The target was a DUF721 domain-containing protein from the Pasteurellaceae, possibly a single domain of a longer chain. Its site was mostly helical, with a short intervening loop, and the binder was a 120-residue nanobody.

Target sequence: MKNNTIKNISDILESSSLSRIVLRANELNSIDKKLQHLLPTEYLGCYRLINLVNNQLVFEVQNATVYRSLQLNQLQLLKLIQCQFPDILQLKFKINPNFQSTK

Starting nanobody: QVQLVESGGGLVQPGGSLRLSCAASGFTLRRALSSWVRQAPGEGFEWVSSINSDGSTIDGDSAKGRFTTSRDDAKNTLYLQMSNLQPEDTGVYYCATFGPPDDGVGQISWGQGTQVTVSS

A model of the two together, with the target as the first chain:
Amino acid sequence: MKNNTIKNISDILESSSLSRIVLRANELNSIDKKLQHLLPTEYLGCYRLINLVNNQLVFEVQNATVYRSLQLNQLQLLKLIQCQFPDILQLKFKINPNFQSTK
Amino acid sequence: QVQLVESGGGLVQPGGSLRLSCAASGFTLRRALSSWVRQAPGEGFEWVSSINSDGSTIDGDSAKGRFTTSRDDAKNTLYLQMSNLQPEDTGVYYCATFGPPDDGVGQISWGQGTQVTVSS
């Protein structure tokens, strides 16, 4: 095997950091699209996937009514999500006062 | 009270076909998102497919090209047509529904499951 290792650690770290940002955005977009197929269409526009941290999906929701509905179903919703994304361990919901209702 | 009853499972040879049914009572399937989920012995749950209120479907990787999900609104029944079954498709198949928010707090419900065994 040739000594053809990557020699510039700074370049590797910068490329790796940029790659992680792109991969994370793509990962979140992929999950978001699939979640649209796991939730009733009446929930469209009432939530947004905003982050994935420590195997926890973080959602913004439009108001306390949507928040309570998703929280009440949190364990069953996690079960459905784990059917596609088995590494997800927890869901978190945050109300965003600037999130406008859409129908 | 929401109730989901799966049926149509059984023993089938590799390459065979089965049609599973999920009869719903206590709510209207047309308004819900409905999913088929399966669990092999000793494994976690695996999503098979979903059908939305508008009739559009999306299939999981294991189902693509082999399984078709449909809904009969008049019978309030969800179907999974399975073809070219292989031993790795063995498991208990469940239907799960996620109702709209105004239908009793947007409740998720699961059936009891129906066993599918694919074996020579």

Residues were numbered sequentially along each chain, not by an antibody scheme. The site took in target residues K34 to Y43, including loop residues L39 and P40, and parts of the stretch from S69 to Q84. All structures and binding effects came from computation, not experiment. Each mutant was built on, and compared with, the best design so far, called the template.

## P101V and Q107V

In the binder's CDR3, P101 lay against target E42 and Y43, and Q107 grazed target N73. With P101V and Q107V in place, predicted binding was weaker than for the starting template. The mutant could not be placed reliably, and the two effects could not be separated.

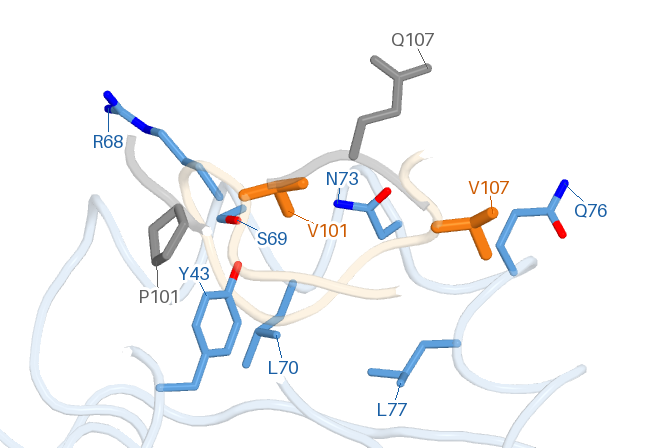
P101V and Q107V overlaid on the template's pose near target Y43 and N73, with old side chains gray, new ones orange and target residues blue. In every panel, a dashed line is a polar contact in that particular model; the text goes by what most predictions agree on, which may be fewer bonds.

## F98E

CDR3 residue F98 nestled among target L39, P40, Y43 and L70. F98E tended to worsen predicted binding. No dependable pose emerged, probably because a charged carboxylate suited this nonpolar patch poorly.

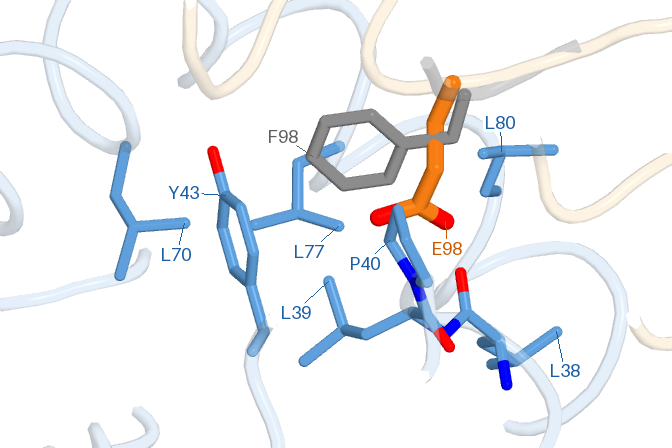
F98E overlaid on the template's pose near target L39, P40, Y43 and L70.

## L33Y

L33, in CDR1, rested on target H37, L38, L39 and P40. The model indicated that L33Y weakened the interface. The binding mode became uncertain, perhaps because the ring was too bulky so close to the target's loop.

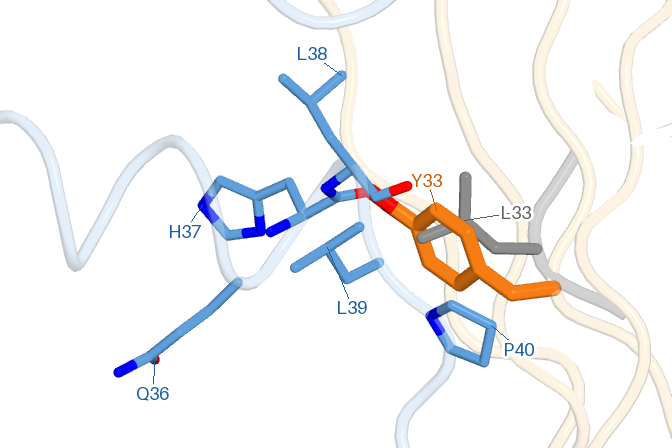
L33Y beside target Q36 to P40.

## S53N and V105N

S53 in CDR2 hydrogen-bonded to target T41, while V105 in CDR3 touched target L72. With S53N and V105N, computed binding fell below the template's. No clear pose remained, and either a disturbed hydrogen bond or lost nonpolar contact could have contributed.

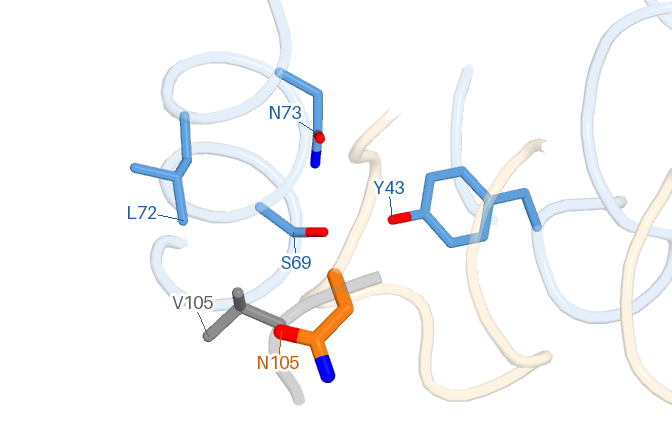
V105N overlaid on the template's pose near target L72 and N73.

## I58S and P101T

I58 in CDR2 leaned on target H37, and P101 on target E42 and Y43. Together, I58S and P101T greatly improved predicted binding, and this mutant became the template. S58 still met target H37, whereas T101 made no lasting contact. Binder N52 gained a hydrogen bond to the backbone of target L39 and contact with P40, and binder F45 reached target C83, although V105 left target L72. The nanobody may have settled more favorably against the loop, but neither mutation could be credited alone.

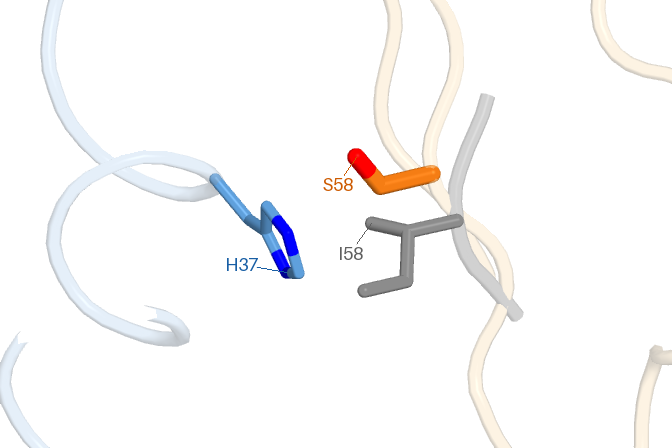
I58S beside target H37.

## L33Y and S53R

L33 still covered target H37 to P40, while S53 now only brushed target T41 and E42. In the model, L33Y with S53R severely weakened the interface. The mutant lacked a credible pose. Both side chains were larger, suggesting crowding, and L33Y had already been unfavorable alone.

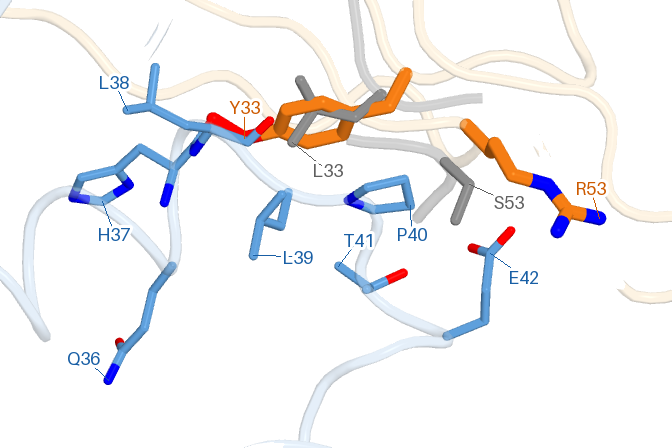
L33Y and S53R along target Q36 to E42.

## L33S

The next mutation also replaced the leucine lying across target H37 to P40. With L33S in place, predicted binding was stronger, and the mutation joined the template. S33 hydrogen-bonded to the backbone of target H37 and stayed against L38 and L39. Binder S53 regained its bond to target T41, while S50 exchanged a bond to the backbone of target H37 for simple contact. A small hydroxyl side chain seemed to suit exposed backbone better than a bulky group did.

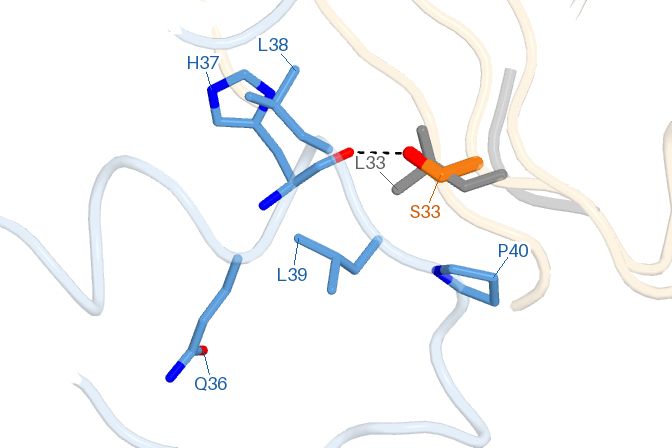
L33S beside target Q36 to P40.

## R31T

R31 in CDR1 formed a salt bridge with target E42. R31T made predicted binding much worse. The pose was left unresolved, plausibly because threonine had neither the charge nor the reach to pair with the glutamate.

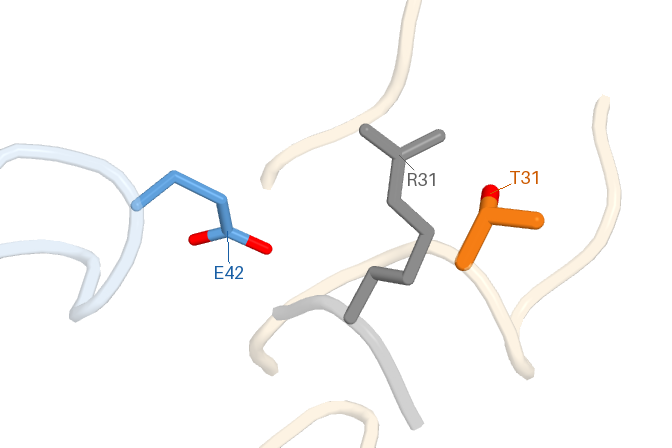
R31T near target E42.

## R31H

Histidine was next substituted for the arginine paired with target E42. According to the model, R31H weakened the interface greatly. No trustworthy pose was found, and histidine, shorter and mostly neutral, was probably a poor stand-in for the salt bridge.

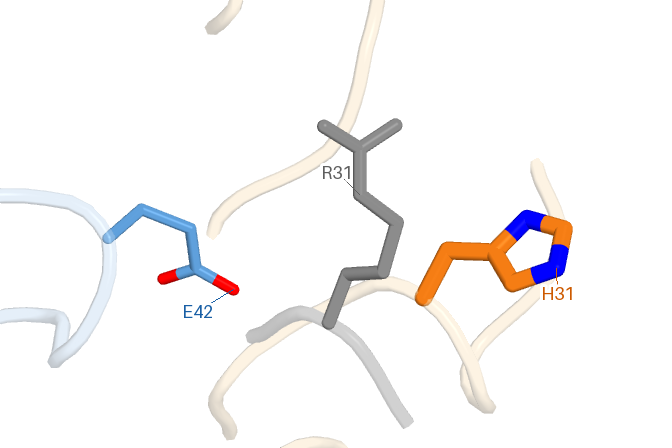
R31H near target E42.

## I108A

I108 in CDR3 lay against target N73, Q76 and L77, and its backbone hydrogen-bonded to N73. With I108A, predicted binding was about the same, and the template retained isoleucine. A108 lost target L77 but kept the other interactions. Binder A96, F98 and W110 gained contact with target L80, N73 and C83, respectively, which may have offset the missing bulk.

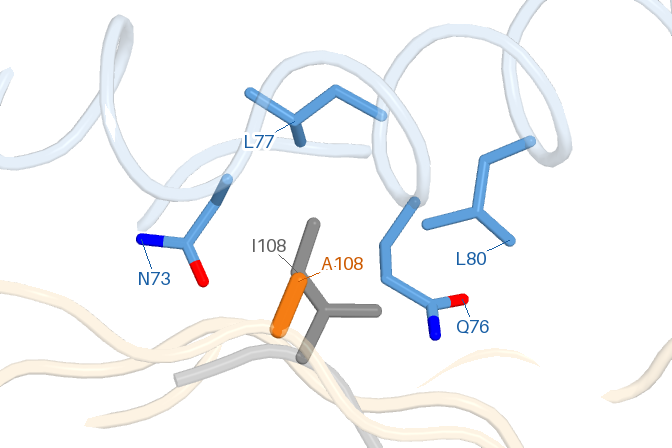
I108A beside target N73, Q76, L77 and L80.

## F98Q

F98 remained seated among target L39, P40, Y43 and L70. F98Q sharply worsened computed binding, leaving no reliable pose. Since a neutral amide had proved unfavorable as well as glutamate, loss of the aromatic ring probably mattered beyond any effect of charge.

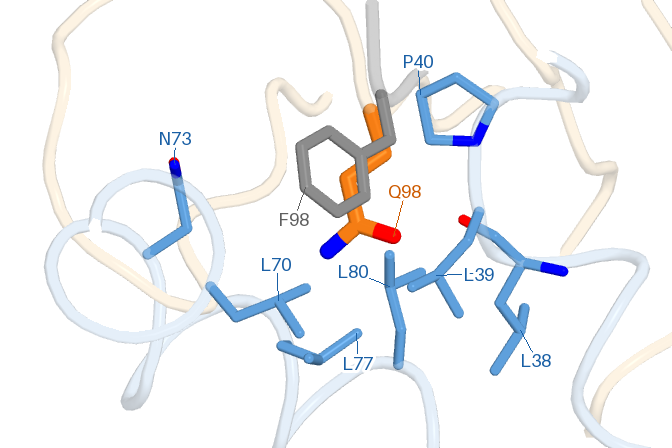
F98Q overlaid on the template's pose near target L39, P40 and L70.

## S33K and G106H

S33 bonded to the backbone of target H37, and the backbone of CDR3 residue G106 bonded to target Y43, S69 and N73. The model found that S33K with G106H weakened the interface. K33 bonded to the backbone of target Q36 and L39. H106 met target P40 and Y43 and bonded to E42, but its backbone held only N73. Binder N52 lost its bonds to the backbone of target L39 and T41, and W47 lost packing against target C83. The new interactions apparently did not repay these losses, though neither mutation was isolated.

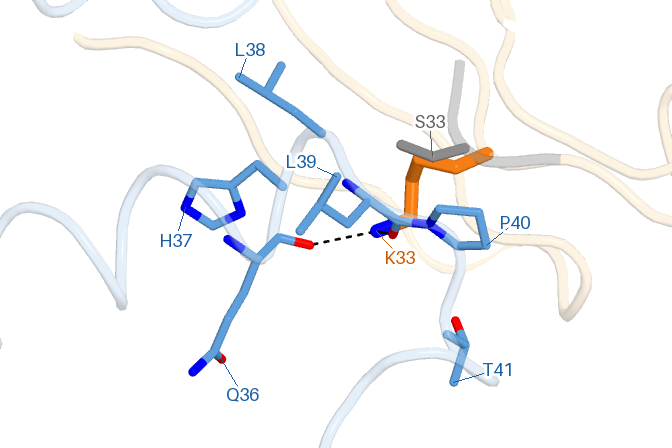
S33K beside target Q36 to T41.

## A96Y and G106N

A96 in CDR3 skimmed target L80, while G106 made its backbone bonds to target Y43, S69 and N73. With A96Y and G106N, predicted binding was far weaker. Y96 touched target L80 and bonded to the backbone of L38, and N106 bonded to target Y43 and N73. However, framework V37 lost contact with target C83, and W47 lost its backbone bond to that residue. The added bulk may have pried the framework away, but the pairing left this uncertain.

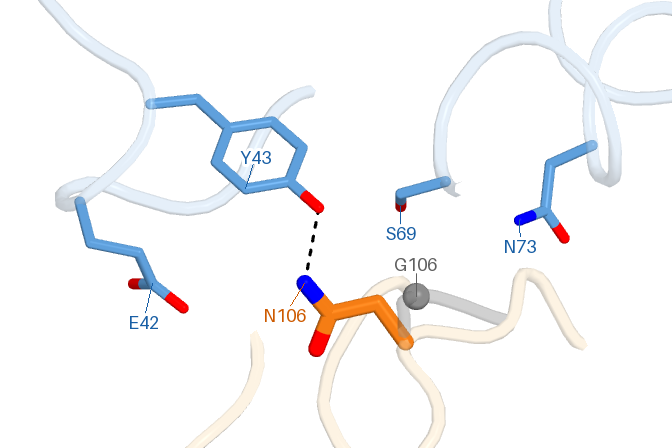
G106N beside target E42, Y43, S69 and N73.

## S33V and G104S

S33 sat against target H37 to L39, and G104 in CDR3 lightly touched target Y43. Combining S33V and G104S considerably worsened predicted binding, and no firm pose emerged. Valine lacked serine's hydroxyl, and replacing glycine may have restricted CDR3, so either could have been responsible.

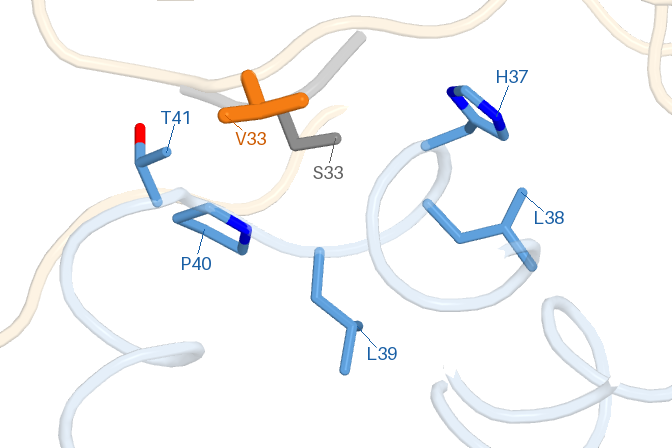
S33V beside target H37 to T41.

## S50T and I108P

S50 in CDR2 touched target H37, and I108 held target N73 through its backbone. The model showed a large weakening of the interface with S50T and I108P, and could not position the mutant with confidence. Proline, unlike the tolerated alanine, has no backbone NH and may have disrupted the bond to target N73, although S50T could also have contributed.

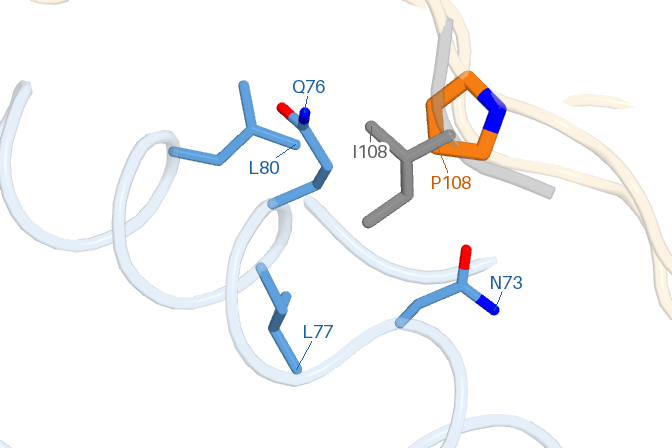
I108P overlaid on the template's pose near target N73, Q76, L77 and L80.

## S53T

The binder's S53 was hydrogen-bonded to target T41. With S53T in place, computed binding was much weaker, and the pose was doubtful. Threonine retained the hydroxyl, so its extra methyl group suggested a tight fit, consistent with the earlier pairs carrying asparagine or arginine here.

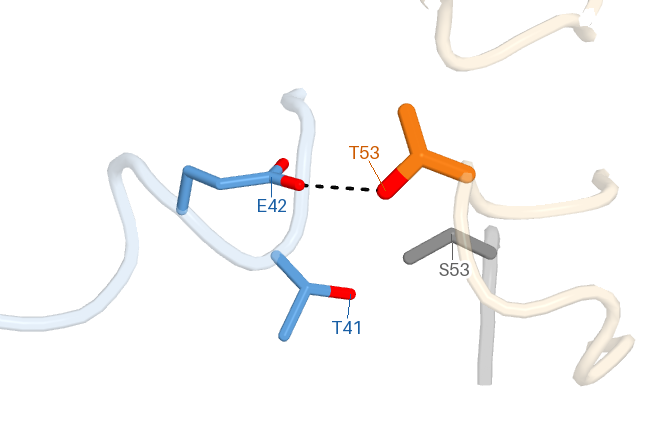
S53T near target T41 and E42.

## S58V and F98L

S58 adjoined target H37, and F98 occupied the patch around target L39, P40, Y43 and L70. S58V with F98L made predicted binding far worse, without a convincing pose. Leucine may not have filled the space of a flat ring, in keeping with the other F98 mutants, but valine's share was unknown.

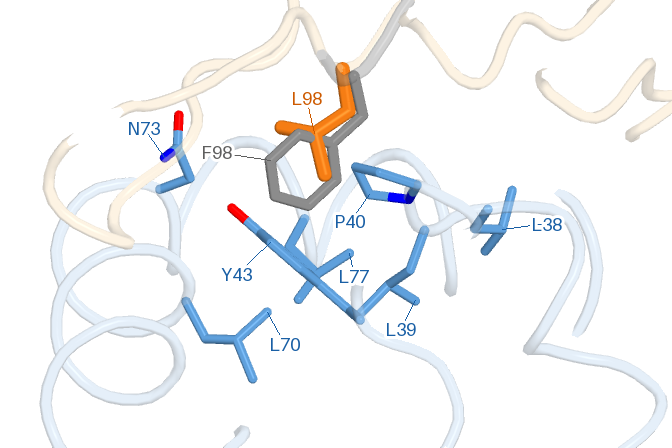
F98L overlaid on the template's pose near target L39, P40, Y43 and L70.

## R31Y

Tyrosine next replaced R31, the salt-bridge partner of target E42. The model indicated that R31Y weakened the interface. Y31 made only glancing contact with target P40 and E42. Its size may have explained a smaller penalty than with threonine or histidine, but it supplied no positive charge.

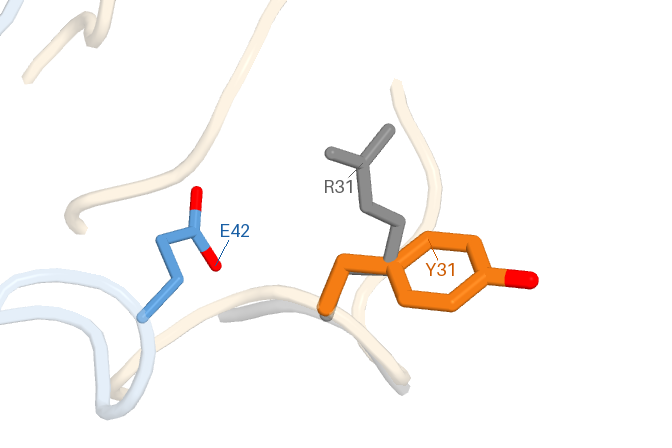
R31Y near target E42.

## S56D and G106Y

S56 in CDR2 had no persistent target contact, whereas G106 bonded through its backbone to target Y43, S69 and N73. With S56D and G106Y, predicted binding was stronger, and both were retained. D56 just reached target H37, while Y106 lay against target P40 and Y43 and kept the backbone bond to N73. S33 shifted its bond from the backbone of target H37 to that of L39, which N52 released. Binder W47 gained target K34, and F98 gained target N73. Aromatic packing was a plausible benefit, but H106 had reached the same residues in an unfavorable pair, and Y106 was never tested alone.

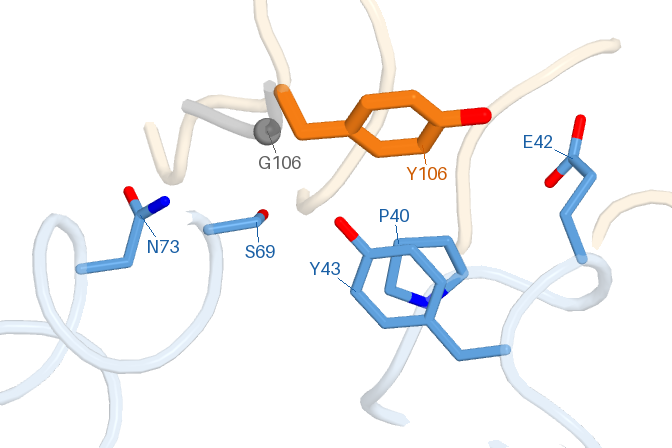
G106Y beside target P40, E42, Y43, S69 and N73.

## What the predictions favored

The best design overall carried L33S, S56D, I58S, P101T and G106Y. It had a confidently modelled interface and was predicted to bind far better than the starting nanobody.

Final nanobody: QVQLVESGGGLVQPGGSLRLSCAASGFTLRRASSSWVRQAPGEGFEWVSSINSDGDTSDGDSAKGRFTTSRDDAKNTLYLQMSNLQPEDTGVYYCATFGPTDDGVYQISWGQGTQVTVSS

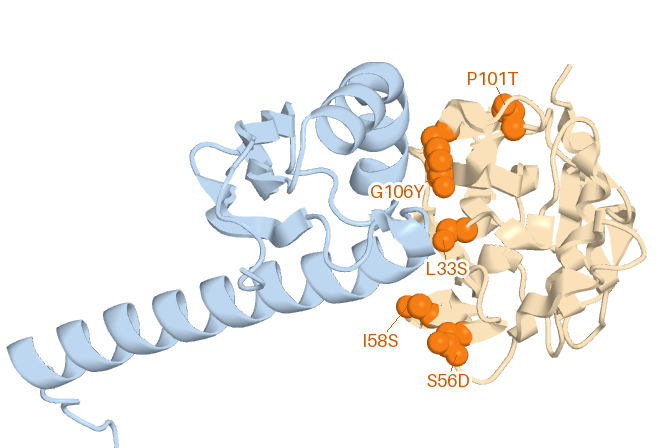
The final complex, with the target pale blue, the binder pale orange and side chains differing from the start as orange spheres.

The predictions favored phenylalanine at binder position 98, against target L39, P40 and L70, and small serines at 33 and 53, bonding to the target's backbone and to T41. Arginine was preferred at 31, opposite target E42, although that salt bridge was not evident in the final model. Binder S58, T101, D56 and Y106 were supported only as pairs. CDR3 held target N73 through the backbone at 106 and 108, with either isoleucine or alanine serving at 108. Framework V37, F45 and W47 met target C83, and W110 met target Q76 and L80, but none was mutated.

The predictions argued against polar replacements for F98, loss of the charge at 31, bulk at 33 and even slight enlargement at 53. On the less certain evidence of paired mutations, they also disfavored tyrosine at 96, leucine at 98 and proline at 108.